# Substitutions in an antibody Fv modeled against a peptidase inhibitor I78 family protein

The target is a peptidase inhibitor I78 family protein from Xanthomonadaceae.

Target sequence: MLSGCISSVGPRVSGSGRCSDESLHWAVGQPANEENMRRISRESGAGLVNPIGPDRSVQKDHRDDRLRVFIDANNVIQAARCE

Starting Fv, with the heavy and light chains each numbered sequentially: VH: EVQLQQSGPELVKPGASVKMSCKASGYTSNDNENHWVKQKPGQGLEWIGYIDLDTDRIKYNEKFKGKATLTSDKSSSTAYMELSSLTSEDSAVYYCARGFTMAYWGQGTLVTVSA VL: DIVMTQSPATLSVTPGDRVSLSCRASQSVYKALHWYRQKSHESPRLLIKYATTSVSGIPSRFSGSGSGSDFTLSINSVEPEDVGVYYCQNYFKNKATFGSGTKLEIK

A model of the two together, with the target as the first chain:
């Protein structure tokens, strides 16, 4: 179902781009919809937000500016981590 | 079908160490956290820590720092836990569980510490 | 550290009863609360994730409610195979904590 005012705006990049996940605990268990993903991006301050779907593994690397958002098959946020 | 197979029971003496394993099969997910949980006979569940097989991130319950050491081998989808300086208080069943919600559990490894 | 308090400690019921099991966290964990059942001599089994979300393969008589710090697991009509110990668990700030458990018995 499409909302009447769908925006194609992706996750925001804000501030220094340095990622903080200390304020993101509210997101765990919430739907990974546009509103929540925009809020997560804004609150993290991350320069890059990388949604990780249920069938994708992650690379063993680290970036100070990246937020990884783990999403299950039901489109539910499982974790949001700066790594 | 996802299965977590743990290594067999251990009968050990006080002061020794034991290393147990937890191998996942049929598991493909963005979520490769392997948790370890202790349960003494007739008691509840106590979280020990986890290792993320993708990133090597490890987190311990403070109570188990120095007691448990978590390692993994991503290529075989196997997580390991070593318990050191064993005492009778370490006699328990130790479970592994996989995922952020611990959706998949192994059958448990019984450790009995006896003189 | 977060303390998880479950009540009652033991619940004795008749098959067909509707029951509710309580779990309270010492601080808000939002929806990061999961429920498990452990039957005698078995591994725990996930029943409800994220406080309210059903899990594939779990009978529909199990449901969860609550958010923040006060959570309830409901069993609409208890069956004999529901005997076991029920644990709530929060996974919050990369740490997991289990509650003390509620033992469900059939009279």
């Amino acid at each position: 179902m499409l909302s009447g005012c769908i925006s194609s705006v992706g996750p925001r990049v804000s501030g220094s781009g340095r990622c903080s996940d200390e304020s993101l605990h509210w997101a765990v268990g919430q739907p990974a919809n546009e509103e929540n993903m925009r809020r997560i991006s804004r609150e993290s301050g991350a320069g890059l937000v990388n949604p990780i779907g249920p069938d994708r593994s992650v690379q063993k690397d680290h970036r100070d500016d990246r937020l990884r958002v783990f999403i299950d098959a039901n489109n539910v946020i499982q974790a949001a981590r700066c790594e | 079908e996802v299965q977590l197979q743990q290594s067999g029971p251990e009968l050990v003496k006080p002061g020794a160490s034991v290393k147990m394993s937890c191998k996942a099969s049929g598991y493909t997910s963005n979520d490769n956290e392997n948790h370890w949980v202790k349960q003494k006979p007739g008691q509840g569940l106590e979280w020990i820590g986890y290792i993320d097989l993708d990133t090597d991130r490890i987190k311990y319950n403070e109570k188990f720092k120095g007691k448990a050491t978590l390692t993994s081998d991503k290529s075989s989808s196997t997580a390991y836990m070593e318990l050191s300086s064993l005492t009778s208080e370490d006699s328990a069943v130790y479970y592994c569980a996989r995922g952020f919600t611990m959706a998949y559990w192994g059958q448990g490894t019984l450790v009995t510490v006896s003189a | 550290d977060i303390v998880m308090t479950q009540s009652p400690a033991t619940l004795s019921v008749t098959p067909g009863d509707r029951v509710s099991l309580s779990c309270r966290a010492s601080q808000s964990v939002y929806k990061a609360l999961h429920w498990y059942r452990q039957k005698s001599h078995e591994s725990p089994r996930l029943l409800i994730k994220y406080a309210t979300t059903s899990v594939s393969g779990i009978p529909s008589r199990f449901s969860g409610s609550g958010s923040g710090s006060d959570f309830t697991l409901s069993i609409n009509s208890v069956e004999p195979e529901d005997v076991g110990v029920y644990y709530c668990q929060n996974y919050f700030k990369n740490k997991a904590t289990f509650g003390s458990g509620t033992k469900l018995e059939i009279k």

Every statement about binding is a prediction drawn from a modeled interface; neither structures nor outcomes are measured.

(1) For this binder, methionine in place of heavy Asn30, with asparagine in place of heavy Asp31, is predicted to help binding. Met30 keeps a backbone hydrogen bond to target Pro54 but gives up the asparagine's packing and its hydrogen bonds to the backbone of target Ile52, Gly53 and Ile71. Position 31 loses a marginal contact with target Gln78, while heavy Asp54 gains a hydrogen bond to the backbone of target Val58. These contacts do not readily explain the improvement. Both substitutions enter the parent, the best design so far.

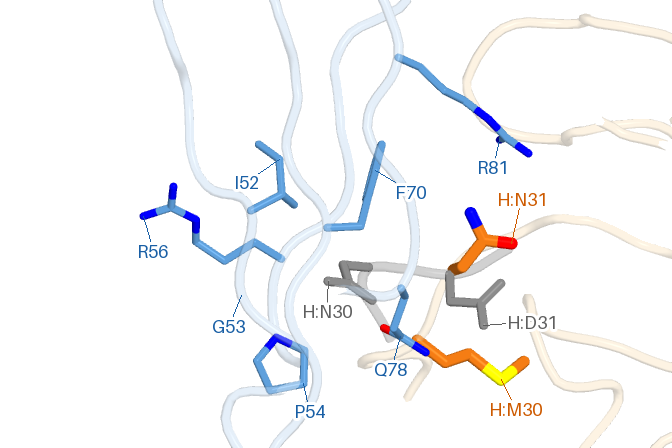
Methionine and asparagine in place of heavy Asn30 and Asp31 near target Ile52, Gly53, Pro54 and Gln78, with old side chains gray, new ones orange and target residues blue. Dashes in these pictures mark polar contacts in a single prediction; only those that persist from model to model count as bonds in the text.

(2) With serine in place of light Tyr30, predicted binding to the target gets worse. The tyrosine lies against target His25 and Trp26. Serine still touches Trp26 and hydrogen-bonds to its backbone and to target Gln30, but no longer reaches His25. The new polar contacts apparently do not repay the loss of a broad aromatic surface, and the parent is kept.

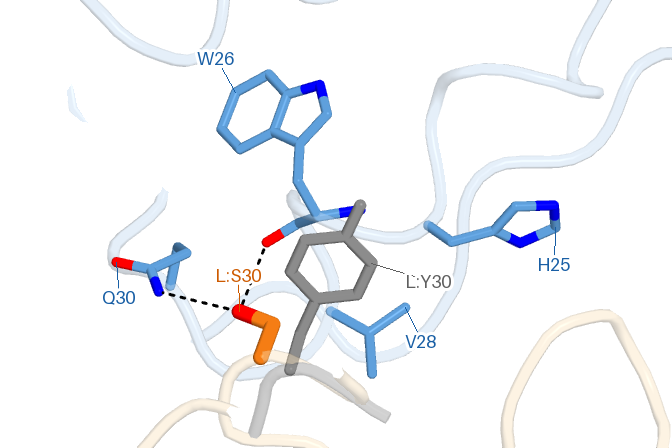
Serine in place of light Tyr30, with target His25, Trp26 and Gln30.

(3) After substitution of alanine in place of light Tyr50 and arginine in place of light Lys93, the Fv is expected to bind more loosely. Tyr50 covers target Val28, Gly29, Val76 and Gln78, whereas alanine only grazes the first two. Arg93 loses the lysine's contact with target His25, and the Fv shifts on the target. Uncovering a largely nonpolar patch is a plausible cause, although either substitution may contribute. Neither is retained.

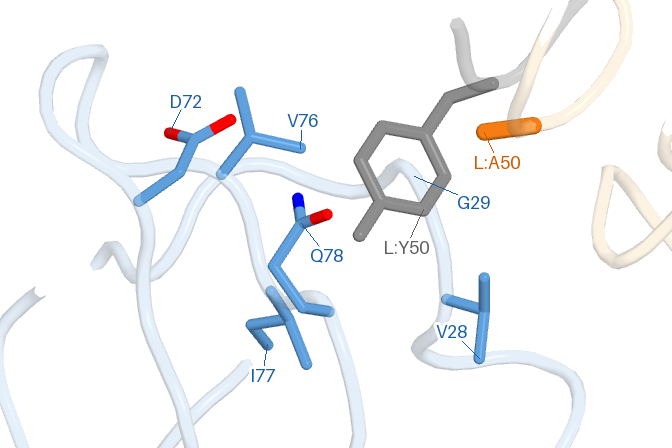
Alanine in place of light Tyr50, with target Val28, Gly29, Val76 and Gln78.

(4) The variant with aspartate in place of light Asn94 is predicted to bind about as well as the parent. A hydrogen bond to target Arg81 becomes a salt bridge. The added attraction may be offset by the cost of stripping water from a carboxylate, particularly as heavy Glu33 already pairs with this arginine. The parent is unchanged.

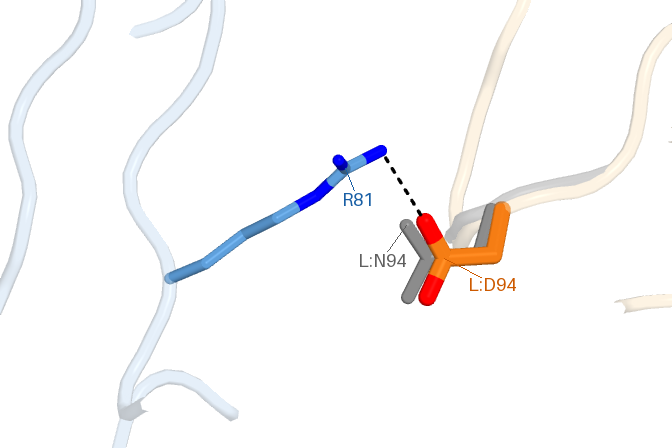
Aspartate in place of light Asn94, with target Arg81.

(5) Arginine in place of heavy Phe100 is predicted to hinder binding severely. The phenylalanine, in CDR-H3, rests on the target strand residues Phe70, Gln78 and Ala79, and the variant cannot be placed on the target with confidence. This surface probably suits a flat, nonpolar ring far better than a flexible, charged side chain. Phe100 stays.

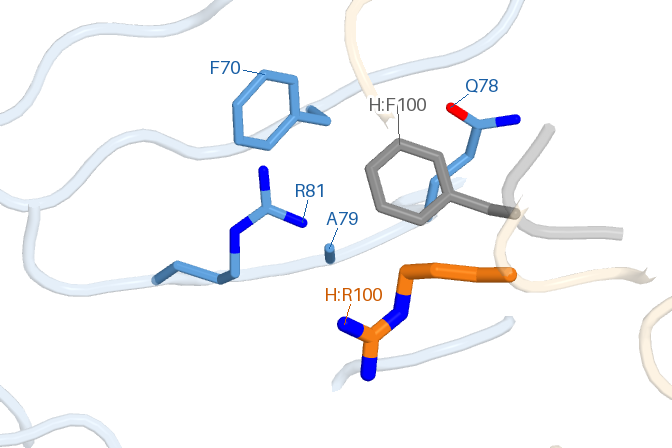
Arginine in place of heavy Phe100, with target Phe70, Gln78 and Ala79.

(6) When it comes to isoleucine in place of light Thr53, modeled binding gets better. Threonine has no stable contact, whereas isoleucine packs against target Val76, plausibly extending the hydrophobic patch that light Tyr50 covers. Light Lys49 also gains a hydrogen bond to target Asn74, although heavy Asp54 loses its bond to target Val58. This variant becomes the parent.

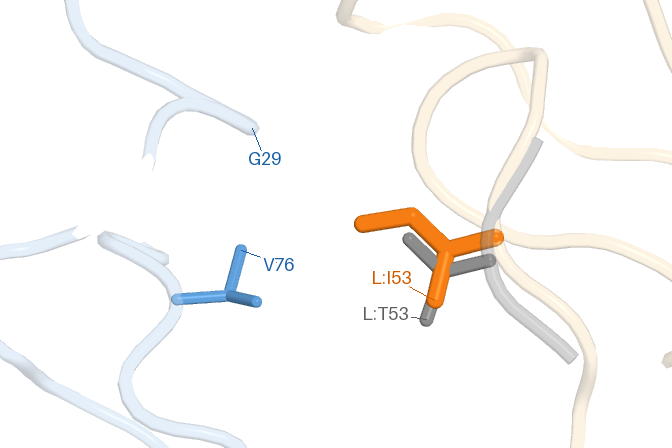
Isoleucine in place of light Thr53, with target Gly29 and Val76.

(7) With threonine in place of light Tyr91 and aspartate in place of light Asn94, the Fv is expected to bind more tightly. Target Arg81 loses its hydrogen bond to Tyr91, forms a salt bridge with Asp94 and gains a hydrogen bond to heavy Tyr50. Thr91 itself makes no lasting contact. Elsewhere, heavy Ser29 meets target Asp55, and heavy Asp54 regains its bond to target Val58. Since Asp94 alone is neutral in an earlier parent (variant 4), the smaller residue at 91 may let the partners of Arg81 settle more favorably around it. Both substitutions are carried forward.

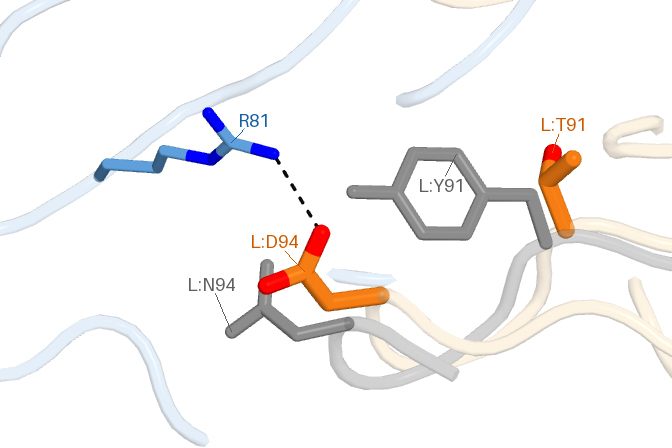
Threonine and aspartate in place of light Tyr91 and Asn94, with target Arg81.

(8) The variant with tyrosine in place of heavy Arg57 is predicted to bind far worse. In the parent, Arg57 lies against target Arg81 despite their like charges, while tyrosine finds no consistent partner. Arginines can stack when acidic groups are close by, and target Glu83, which pairs with Arg57 in the starting design, may favor a positive charge here. Arg57 is kept.

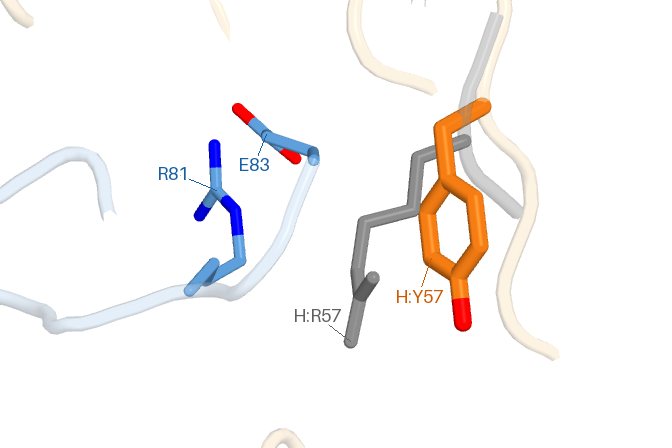
Tyrosine in place of heavy Arg57, with target Arg81 and Glu83.

(9) For this binder, glutamine in place of heavy Asp56, with valine in place of heavy Phe100, greatly hinders predicted binding. No reliable complex emerges. Glutamine lacks the charge for the salt bridge between Asp56 and target Lys60, and valine is probably too short to span target Phe70, Gln78 and Ala79. The two effects cannot be separated, and the parent stands.

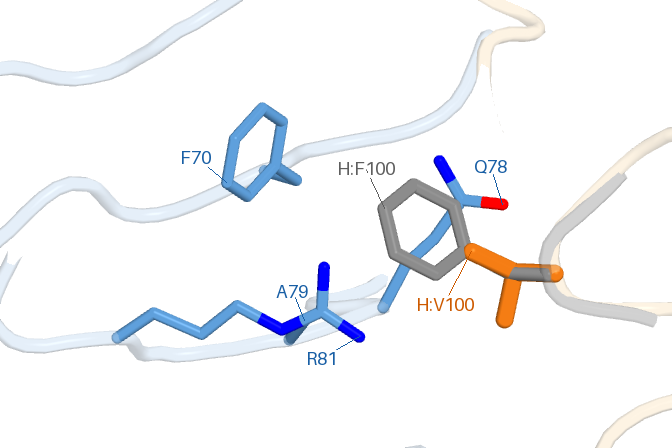
Valine in place of heavy Phe100, overlaid on the parent's pose, with target Phe70, Gln78 and Ala79.

(10) With leucine in place of heavy Arg57, computed binding gets much worse. The arginine that contacts target Arg81 is removed, and the position of the Fv becomes uncertain. Taken with variant 8, this suggests that neither aromatic nor aliphatic bulk can stand in for the reach and charge of arginine. The substitution is dropped.

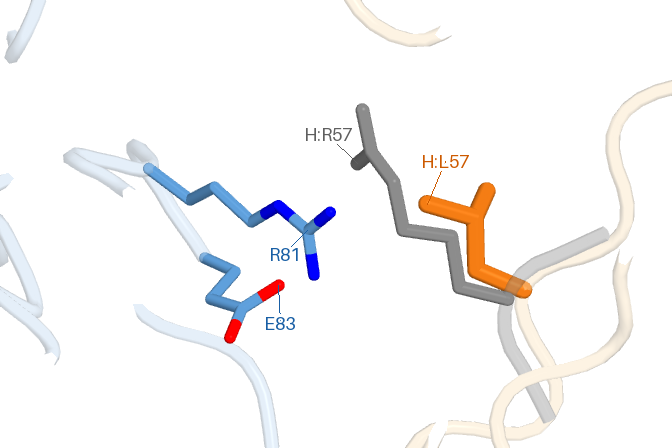
Leucine in place of heavy Arg57, overlaid on the parent's pose, with target Arg81 and Glu83.

(11) After substitution of alanine in place of light Lys31, the Fv is expected to bind more loosely. Lysine lies over target Gly29, whereas alanine only brushes target Val28 and Gln30. Heavy Tyr50 also loses its hydrogen bond to target Arg81, and new packing by heavy Met30 does not compensate. A long side chain may be needed to reach the backbone exposed at the glycine. Lys31 remains.

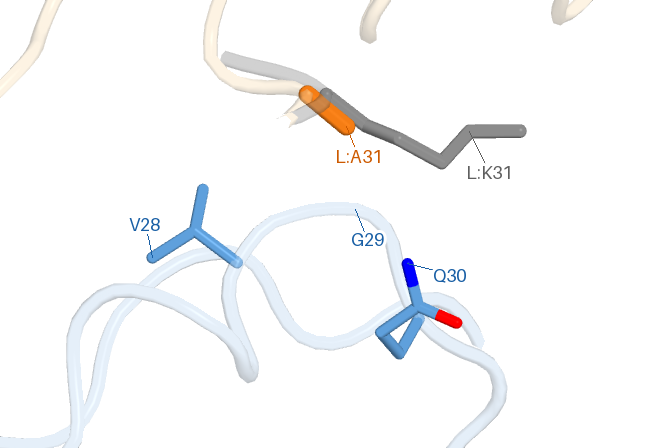
Alanine in place of light Lys31, with target Val28, Gly29 and Gln30.

(12) The variant with threonine in place of light Ile53 and glycine in place of light Asp94 is predicted to bind worse. Threonine touches target Asn74 instead of Val76, and glycine forfeits the salt bridge to target Arg81. The result agrees with the benefit of isoleucine in variant 6, although the share owed to each substitution is unknown. The parent is kept.

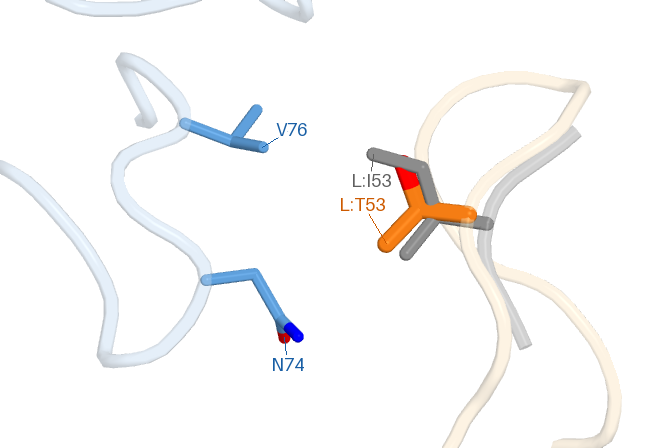
Threonine in place of light Ile53, with target Asn74 and Val76.

(13) Asparagine in place of heavy Met30, together with glycine in place of light Tyr30, is predicted to hinder binding greatly. Glycine loses the contact with target Trp26, the Fv moves, and light Ile53 leaves target Val76. Asn30 does not recover its original partners around target Pro54, bonding instead to target Asp21 and Arg81. Loss of the ring probably contributes, as in variant 2, but is not isolated here. Neither substitution is retained.

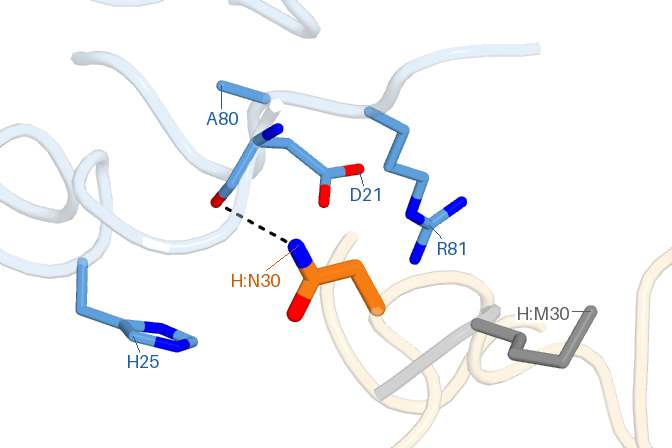
Asparagine in place of heavy Met30, with the parent overlaid on the variant's pose near target Asp21 and Arg81.

(14) When it comes to tyrosine in place of heavy Thr55 and leucine in place of light Tyr50, predicted binding gets far worse. The model yields no trustworthy arrangement of the complex. Thr55 skims target Val58, Gln59, Lys60, Arg68 and Glu83, so a large ring might crowd that site. Leucine may also cover the patch around target Val28 and Val76 less fully than tyrosine. The parent is unchanged.

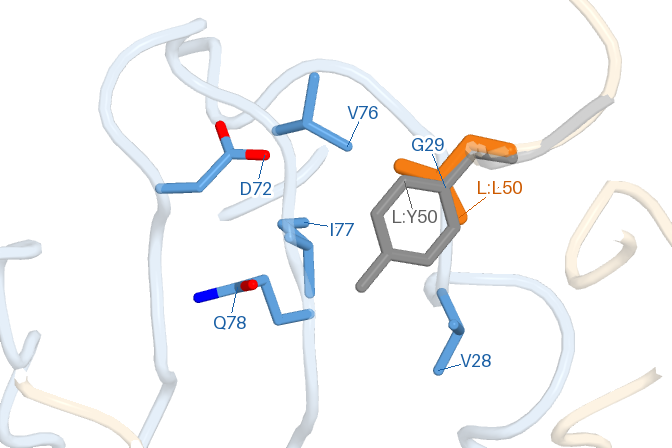
Leucine in place of light Tyr50, overlaid on the parent's pose, with target Val28, Gly29, Val76 and Gln78.

(15) With phenylalanine in place of light Tyr30 and isoleucine in place of light Tyr50, the Fv is expected to bind much more loosely. Phe30 preserves the contact with target Trp26 and adds His25, but Ile50 holds only target Val28, releasing Gly29, Val76 and Gln78. Heavy-chain hydrogen bonds to target Val58 and Arg81 also disappear. The contacts point to position 50 as the likelier cause, without proving it. Both tyrosines stay.

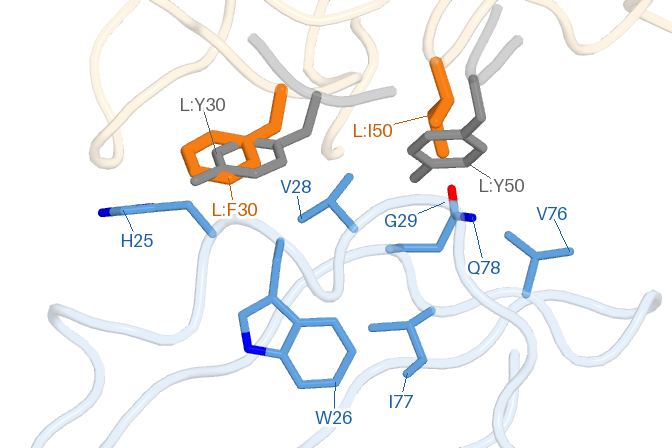
Phenylalanine and isoleucine in place of light Tyr30 and Tyr50, with target His25, Trp26, Val28 and Val76.

(16) The variant with aspartate in place of heavy Phe100 and valine in place of light Tyr30 is predicted to bind far worse. It lacks the rings that meet target Phe70 and Trp26, respectively, and has no dependable placement. Burying a carboxylate against Phe70 is probably costly, though valine may add to the loss. The parent stands.

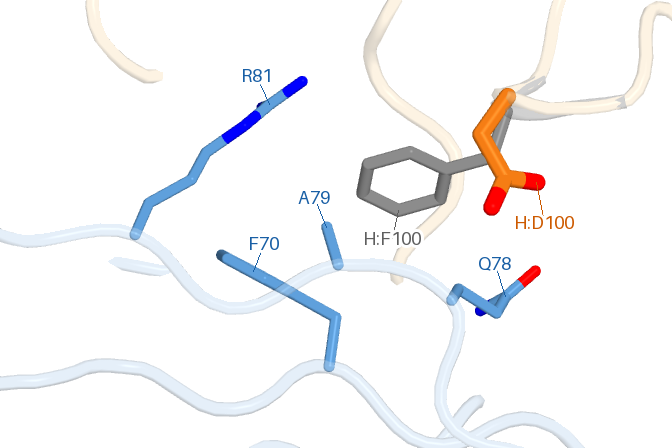
Aspartate in place of heavy Phe100, overlaid on the parent's pose, with target Phe70, Gln78 and Ala79.

(17) For this binder, aspartate in place of heavy Ser29, with tyrosine in place of heavy Met30, is predicted to be binding-neutral. Hydrogen bonds from Ser29 and Met30 to the backbone of target Asp55 and Pro54, respectively, give way to glancing contacts. Those bonds therefore appear to contribute little. The substitutions are not carried forward.

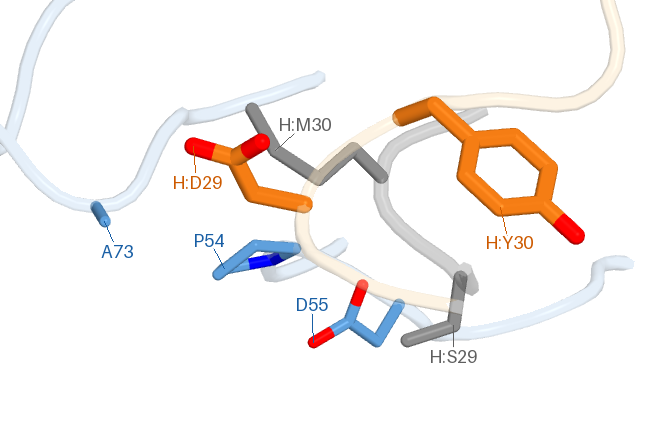
Aspartate and tyrosine in place of heavy Ser29 and Met30, with the parent overlaid on the variant's pose near target Pro54 and Asp55.

(18) With aspartate in place of light Ile53 and threonine in place of light Lys93, computed binding gets much worse. The complex cannot be modeled confidently. Aspartate would bring a charge to target Val76, near the acidic target Asp72, and threonine may be too short to keep the lysine's contact with target His25. Either could be responsible, and neither is kept.

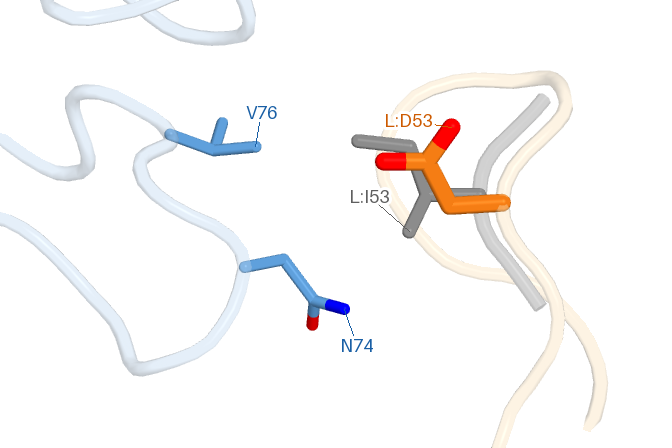
Aspartate in place of light Ile53, overlaid on the parent's pose, with target Asn74 and Val76.

The best design overall is variant 7, which differs from the start by heavy Met30 and Asn31 and light Ile53, Thr91 and Asp94. It is predicted to bind far better than the starting Fv, and its interface is modeled with confidence.

Final sequence: VH: EVQLQQSGPELVKPGASVKMSCKASGYTSMNNENHWVKQKPGQGLEWIGYIDLDTDRIKYNEKFKGKATLTSDKSSSTAYMELSSLTSEDSAVYYCARGFTMAYWGQGTLVTVSA VL: DIVMTQSPATLSVTPGDRVSLSCRASQSVYKALHWYRQKSHESPRLLIKYATISVSGIPSRFSGSGSGSDFTLSINSVEPEDVGVYYCQNTFKDKATFGSGTKLEIK

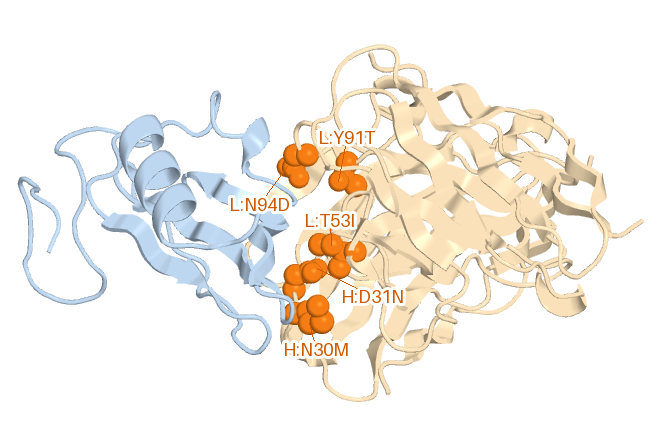
The whole final complex, with the target pale blue, the Fv pale orange and the side chains that differ from the start as orange spheres.

The predictions favor a binder that lays aromatic rings on three parts of this target: heavy Phe100 on target Phe70, Gln78 and Ala79; light Tyr50 on target Val28, Gly29, Val76 and Gln78; and light Tyr30 on target Trp26. The evidence for light Tyr50 is consistent but comes only from paired substitutions. Around these rings, they favor a hydrophobic side chain at light 53 against target Val76 and a long one, such as lysine, at light 31 over target Gly29.

In the favored polar arrangement, heavy Glu33, heavy Tyr50 and light Asp94 surround target Arg81, with the aspartate bringing a gain only when introduced alongside light Thr91. Arginine is preferred at heavy 57 despite the like charge. Salt bridges from heavy Asp56 to target Lys60 and from light Lys49 to target Asp72 persist, though neither is tested alone, and heavy 29 and 30 appear more tolerant of change. The predictions disfavor charge at heavy 100 and probably at light 53, small or aliphatic replacements for the three rings, and tyrosine or leucine in place of heavy Arg57.